# An antibody Fv against a Streptomyces MDMPI C-terminal domain-containing protein

The target, an MDMPI C-terminal domain-containing protein from unclassified Streptomyces (possibly one domain of it): MALPAPWPHEPARIGLHAAEGESWVLDLTASGSRVLDGRPETATGLHGPASDLLLTLHGRLSADSLRIQGDRAVLENLLSWPHLD

The starting Fv, numbered sequentially along each chain: VH: QVQLVQSGAEVKKPGSSVKVSCKASGGIFSNLLISWVRQAPGQGLEWMGWILPLFKYANYAQKFQGRVIITADESSNTAYMELNSLKSEDTAVYYCAKHSDRRSRSSSGYVDGELDIWGQGTMVTVSS VL: DIVLTQTPLSLPVSLGDQASISCRSSQSLLDSNGNNRLHWYLQKPGQSPKLLIYKASNRASGVPDRFSGSGSGTDFTLKISRVEAEDLGVYFCSQVLYTEYITFGAGTKLELK

Structure prediction before any mutation:
């Protein structure tokens, strides 16, 4: 599933790991960004309940209760990106 | 401005299923948070669940868990609500509605959950 | 679940009257940012609900200033300073303190005497 805007930062892959067991990977690039179907390993990720993860990415909940894996700066860039809104 | 247009009225027998569609236009479908709300004749509003189309992730009210399936098709900008094992008590108008798009740039993070745009409603009648 | 109790359930008025509708929550709707996550909707006869007031006191776009919302925590009020014919219908309060679970009050029918 494609995201609506190009990523304005260094390319990144970010894992989203639900406590319930679901996982998603965001593939963020300047040429196009999307949610990947597979589960490639990522160095950077977010962990928490599924609804908390996804609502936080859409700017609807605070990220304060999520566990951060890897590069915090990449995650801060993601969470400030208005096009996931 | 986002607009939500729903499929037409349906008459169903008890024990069958119904699938109501909600087509979005005027916005970016993958960014929406869409709820389904029903209203039995002469009664109030009852929330059924929501979907995040980008992730195809749905969350359901406990009352409807196991009977409702909410899905989304990005290629057609359409959300669907399927209600199974219909009973006469399921006779109602079914609405889709989108949540407000407001985003906080601070770590304070709570997003207003108000339903700012509503579909026109779909009457589903369950009768034997 | 958070229970919302609206009073009255029916409010007969004459045009030009002031109207006041109460919504009481079983728990505080004040979030950690100081916002009250309580919203008001108007459903006119034969129409879909429309957002009227969000976060207790903010008028939605296009809503006349004769509508005002107030309250905090558990007790909320919607006021109409001078009722007009287009204001008739059913008013619902709603809470979305935690986005996963939305609840509505039972509604208050504003109708002519």

All structures and outcomes here are predictions from a model, and none has been tested experimentally.

## Heavy CDR3 and its neighbours

Is heavy D101->N + S108->R predicted to retain less affinity than the starting design? No, it holds more, and this candidate becomes the baseline, the design to beat. Both positions only graze the target before and after, but heavy R103 gains a salt bridge to target D85. Removing the negative charge of heavy D101 may suit this acidic end of the target, though neither swap is tested alone.

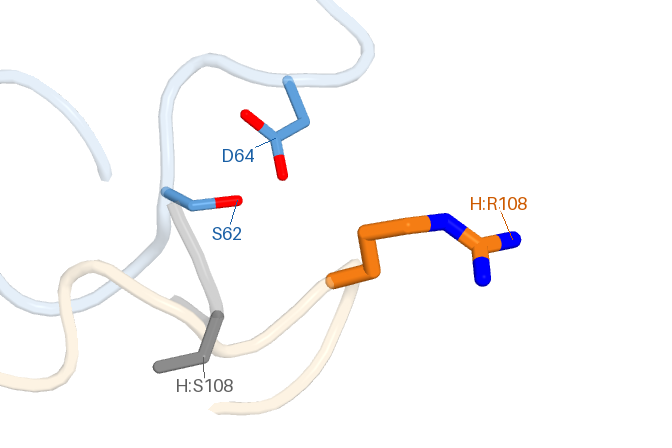
Heavy S108->R near target S62 and D64, with the old binder overlaid on the new pose, the old side chain gray, the new one orange and target residues blue. In every panel, a dashed line is a polar contact in that particular model; the description keeps to bonds found in a majority of the models.

Would ordering heavy R105->S + V111->Y give a better binder? No, a predicted equivalent, so the baseline stays. The tyrosine keeps the valine's contact with target R60 and adds hydrogen bonds to the backbone of target G59, H83 and L84. However, the serine gives up the arginine's hold on target L79, and heavy N31 loses its bond to target H83. Gains and losses may cancel.

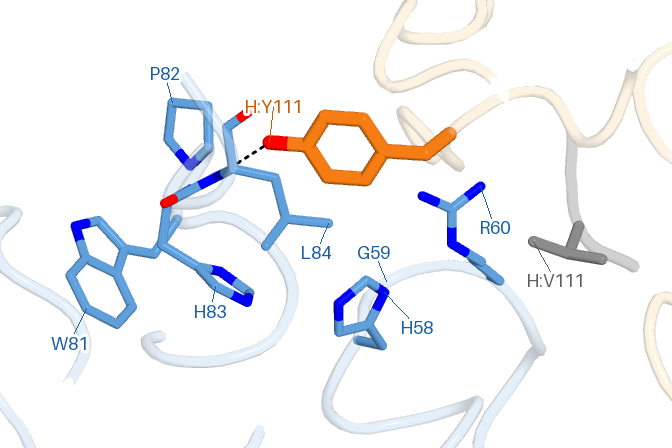
Heavy V111->Y near target G59, R60, H83 and L84, with the old binder overlaid on the new pose.

Should heavy L33->I + F55->Y be avoided? Yes, predicted binding drops. Isoleucine rests on target R60 as leucine did. Heavy F55, in CDR2, fills a largely hydrophobic pocket formed by target L16, W24, V35, L54, L57 and H58. Tyrosine hydrogen-bonds to H58 there but loses L57, perhaps a poor trade given the cost of burying a hydroxyl.

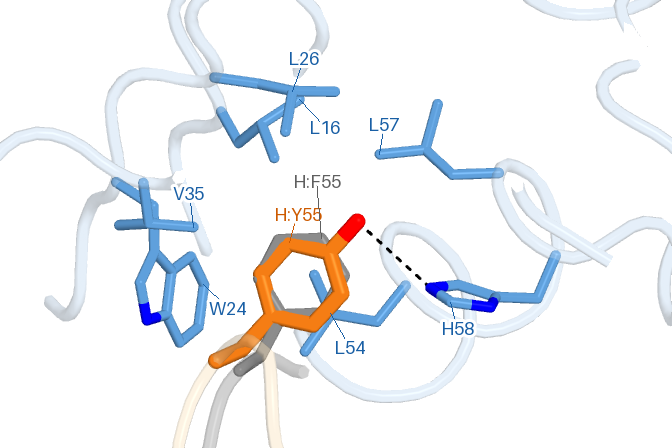
Heavy F55->Y among target L16, W24, V35, L54, L57 and H58.

Is binding expected to be worse or better with heavy S100->A + R108->G + V111->I? Worse. Alanine preserves the backbone hydrogen bond to target R60, glycine drops a faint contact with target S62, and isoleucine shifts from target R60 to G59. These small changes do not clearly explain the loss.

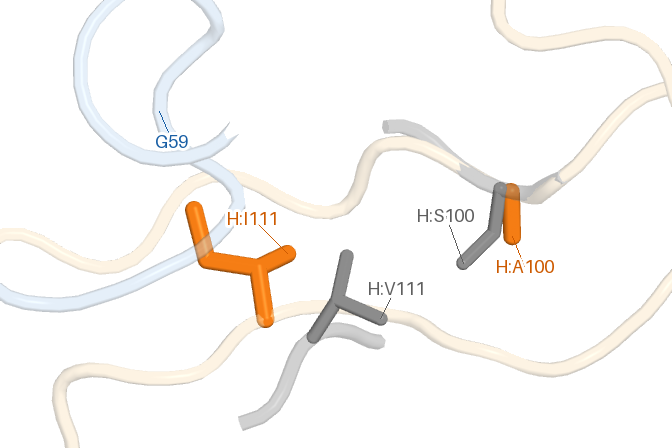
Heavy V111->I and S100->A near target G59, with the old binder overlaid on the new pose.

Does heavy L52->V + N101->V + S107->R retain less predicted affinity than the baseline? Yes, far less, and the model cannot place the antibody reliably. Heavy N101 and S107 hardly touch the target in the baseline, whereas heavy L52 lies against target L54 and H58. A shorter valine may fail to reach them, but without a trustworthy structure that is only an inference.

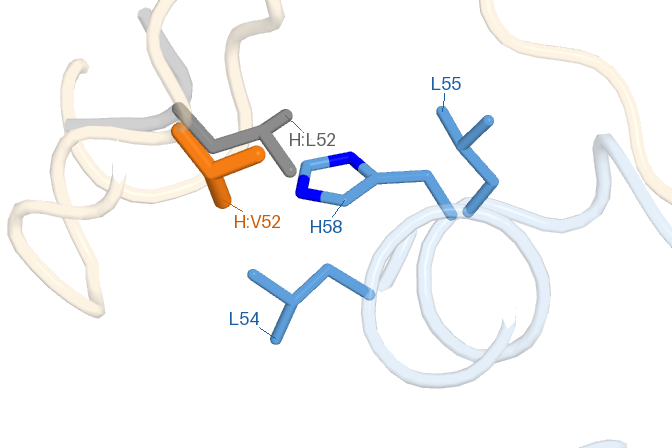
Heavy L52->V near target L54, L55 and H58.

## The heavy loops along the target's helices and termini

Would heavy S30->R + F55->L + R103->N be a better binder to order? No, it is predicted to be much worse, with no dependable binding mode. The swaps remove a serine bonded to the backbone of target A2, the ring filling the hydrophobic pocket, and the arginine paired with target D85. Any of these losses could matter.

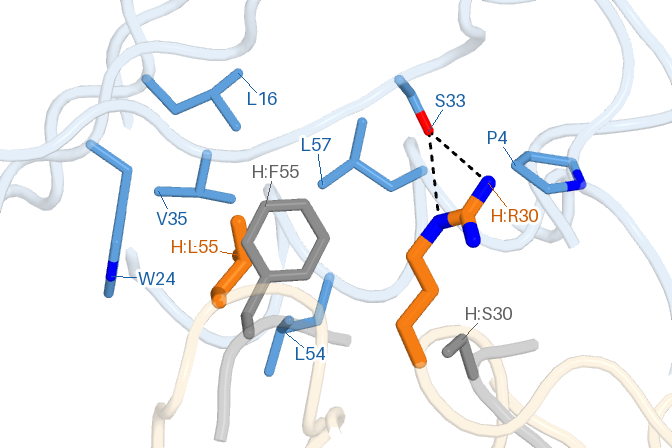
Heavy F55->L and S30->R, with target P4, L16, W24, V35, L54 and L57.

Should heavy L33->F + D112->H + light L97->V be avoided? No, the combination boosts predicted binding and becomes the baseline. Phenylalanine keeps the contact with target R60 and also reaches target L55, plausibly because its broad ring can cover both the arginine and the leucine. Heavy H112 loses the aspartate's faint contact with R60, and light position 97 has no lasting contact either way. The ring is the most visible gain, though its contribution is not isolated.

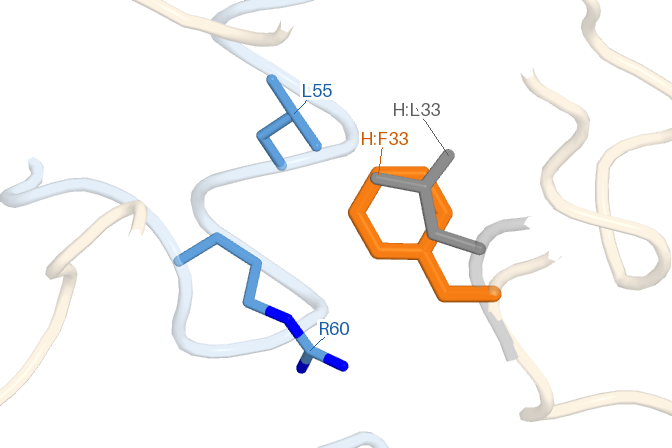
Heavy L33->F beside target L55 and R60.

Is predicted binding worse or better with heavy Y57->N + G109->A + V111->S? Far worse, and the pose becomes uncertain. In the baseline, heavy Y57 covers target E22, W24, A50, S51 and L54, a surface that a small asparagine is unlikely to span. Heavy G109 bonds backbone to backbone with target L61, and heavy V111 leans on target R60 and L61, so those swaps may hurt too.

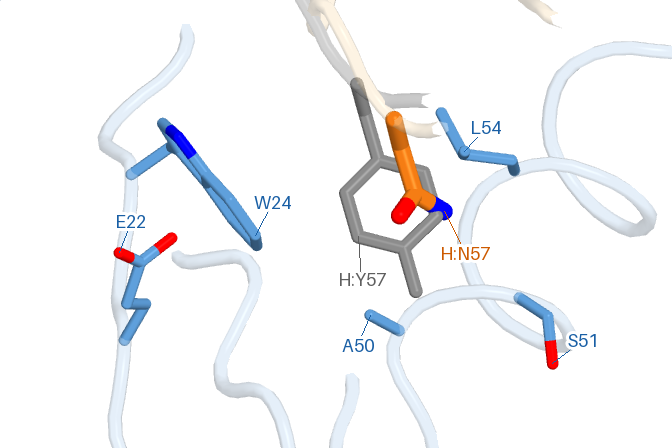
Heavy Y57->N near target E22, W24, A50, S51 and L54.

Does heavy I28->F + F33->W + Y110->M retain less computed affinity? Yes, much less. Heavy F28 adds target L3 to its contact with P4, tryptophan still meets target L55 and R60, and methionine settles on target L61, which tyrosine only brushed. The contacts do not account for the drop, although the larger rings could introduce strain.

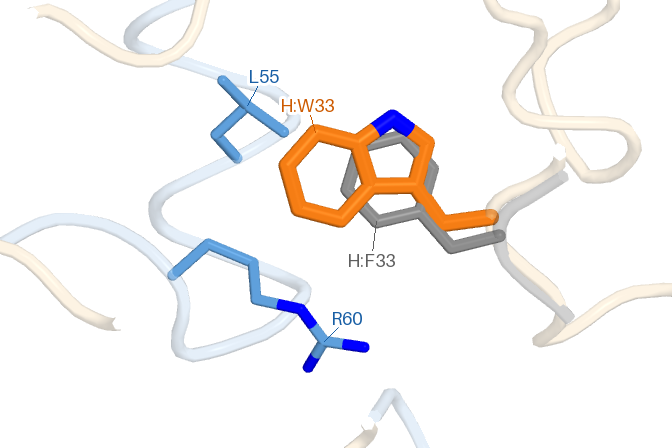
Heavy F33->W beside target L55 and R60.

Would ordering heavy S30->D + W50->L + N101->I improve on the baseline? No, the model expects a far worse binder and finds no convincing placement. Leucine offers less surface than the tryptophan that covers target S51 and L55. Aspartate is also a poor substitute for a serine that may donate its hydrogen bond to the backbone of target A2. Isoleucine removes a polar group near target R60 and D85.

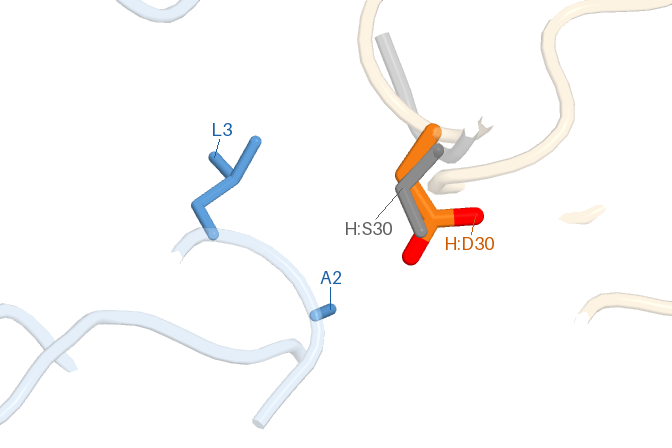
Heavy S30->D near target A2 and L3, with the candidate overlaid on the earlier design's pose.

Should heavy L54->F + R103->K + G109->S be avoided? Yes, predicted binding falls sharply, leaving the pose unresolved. Phenylalanine may crowd the spot where leucine meets target L3 and V35. Lysine keeps the charge but may not reproduce arginine's bonds to both target D85 and the L79 backbone. Serine could restrict the glycine backbone that pairs with target L61.

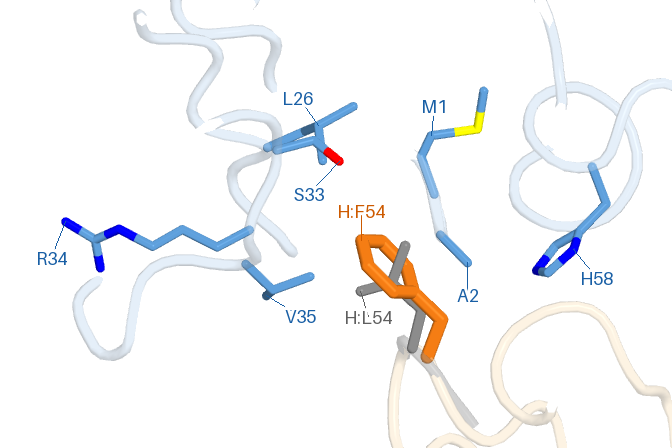
Heavy L54->F near target M1, A2, L26, V35 and H58.

Is heavy L52->R + Y57->R + R103->K predicted to bind worse or better? Much worse, again without a credible pose. Both arginines replace side chains that cover target L54, where partly burying a charge is probably costly, even with target E22 nearby. The lysine again alters the partner of target D85.

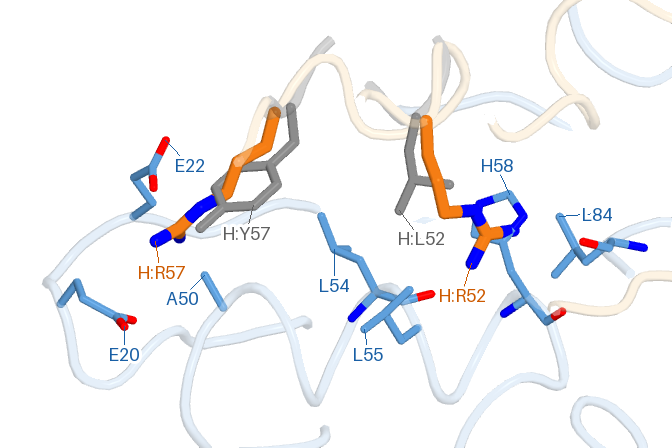
Heavy Y57->R and L52->R near target E22, A50, L54, L55 and H58, with the candidate overlaid on the earlier design's pose.

Does heavy F33->L + Y57->H retain less predicted affinity than the baseline? Yes, it retains less. Leucine stays on target R60 but loses L55. Histidine keeps target L54 and hydrogen-bonds to S51, yet gives up E22, W24 and A50. The new bond apparently does not repay the lost packing.

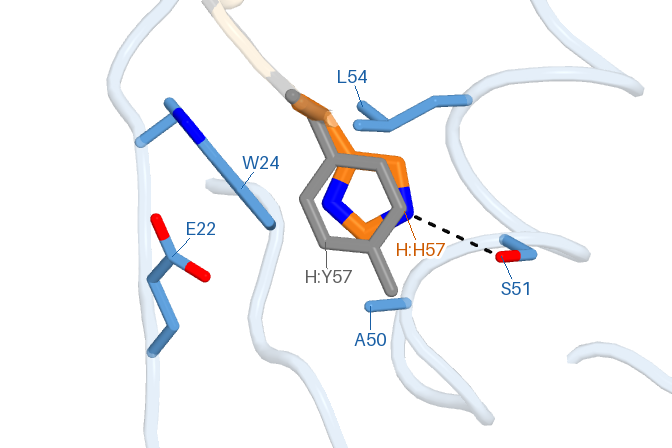
Heavy Y57->H near target E22, W24, A50, S51 and L54.

## Light CDR3 and the adjoining heavy loops

Would ordering heavy R108->S + light T99->P give a better binder? Yes, a better one by prediction, and it becomes the baseline. Restoring the original serine sacrifices only faint contacts with target S62 and L79. Proline sits on target S51, whereas threonine touched L61. Light Y98 now meets target D52, and light E100 and heavy H112 meet target R60. Proline may hold the light loop in a helpful shape, though the swaps are not separated.

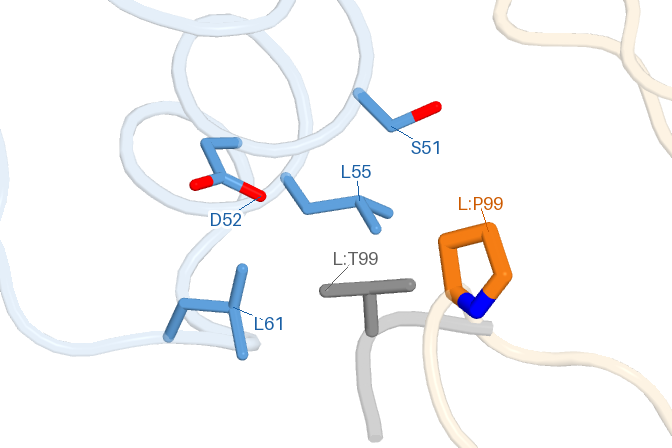
Light T99->P near target S51, D52, L55 and L61.

Should heavy Y57->G + R105->K be avoided? Yes, computed binding drops steeply and no reliable complex emerges. Glycine removes the entire side chain covering target W24, A50 and L54. Heavy R105 now supplies the baseline's salt bridge to target D85, which lysine might preserve, so the missing ring is the likelier cause.

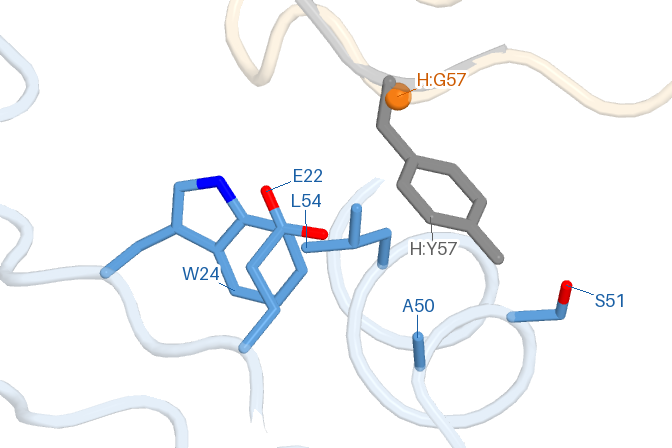
Heavy Y57->G near target W24, A50 and L54, with the candidate overlaid on the earlier design's pose.

Is modelled binding worse or better with heavy F33->L + N59->S? Worse. Leucine again falls short of target L55, and serine loses the asparagine's hydrogen bond to target S51. Heavy H112 also leaves target R60. Both shorter side chains seem to lack the reach needed here.

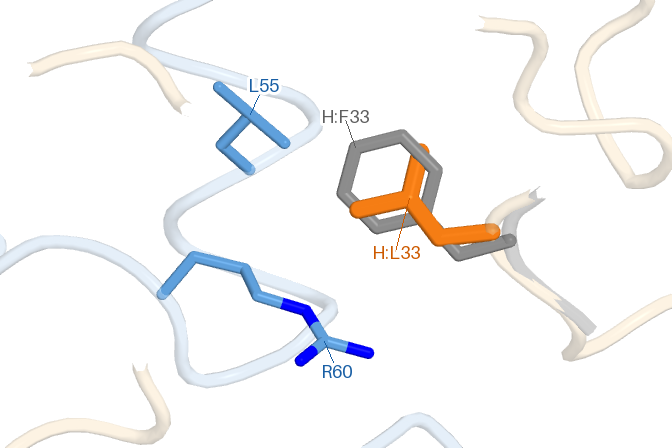
Heavy F33->L beside target L55 and R60.

Does heavy N59->H + R105->S + light Y98->F retain less predicted affinity? Yes, less. Histidine keeps the bond to target S51, but serine loses target S80 and the salt bridge to D85. Phenylalanine gains target L55 while losing the hydroxyl's hydrogen bond to D52. Releasing both acidic partners may explain the drop, although heavy R105->S was part of a neutral pair earlier, before it held this salt bridge.

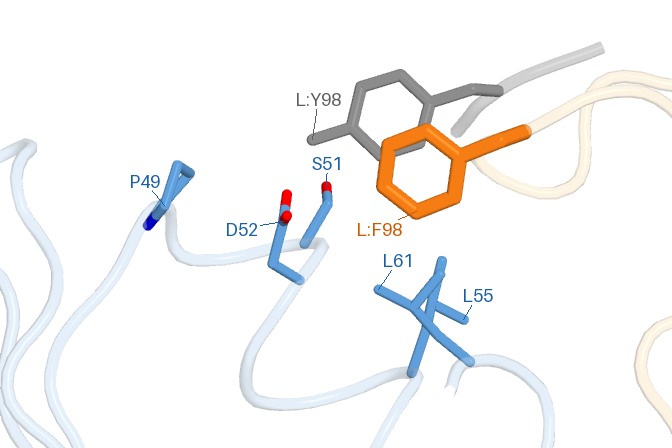
Light Y98->F near target S51, D52, L55 and L61.

## What this target wants from a binder

The best design carries heavy L33->F + D101->N + D112->H + light L97->V + T99->P, with heavy position 108 back at serine. It is predicted to bind far better than the start, with a confidently modelled interface.

Its sequence: VH: QVQLVQSGAEVKKPGSSVKVSCKASGGIFSNLFISWVRQAPGQGLEWMGWILPLFKYANYAQKFQGRVIITADESSNTAYMELNSLKSEDTAVYYCAKHSNRRSRSSSGYVHGELDIWGQGTMVTVSS VL: DIVLTQTPLSLPVSLGDQASISCRSSQSLLDSNGNNRLHWYLQKPGQSPKLLIYKASNRASGVPDRFSGSGSGTDFTLKISRVEAEDLGVYFCSQVVYPEYITFGAGTKLELK

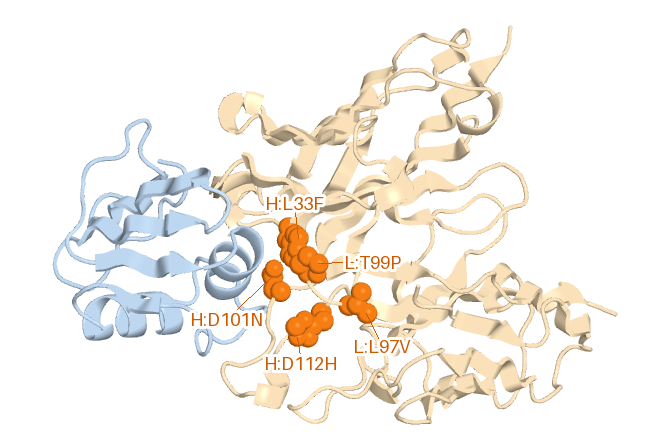
The final complex, with the target pale blue, the binder pale orange and side chains that differ from the start as orange spheres.

The predictions favor a hydrophobic core built on heavy CDR2: F55 in the pocket around target W24 and L57, Y57 across target W24, A50 and L54, and leucines at heavy 52 and 54. Beside it, heavy W50 covers target L55, and heavy F33 spans L55 and R60. Phenylalanine appears to be the best size tried at heavy 33.

Around the rim, they favor specific polar partners: a heavy CDR3 arginine for target D85, heavy N59 for S51, the hydroxyl of light Y98 for D52, and the heavy S100 backbone for R60. They also favor the design with neutral asparagine at heavy 101 and proline at light 99.

The predictions argue against shrinking or charging the core side chains, adding a hydroxyl to heavy F55, or replacing heavy R103 or G109. Every candidate changes several residues, so these preferences are inferences, and extra contacts alone do not guarantee better predicted binding.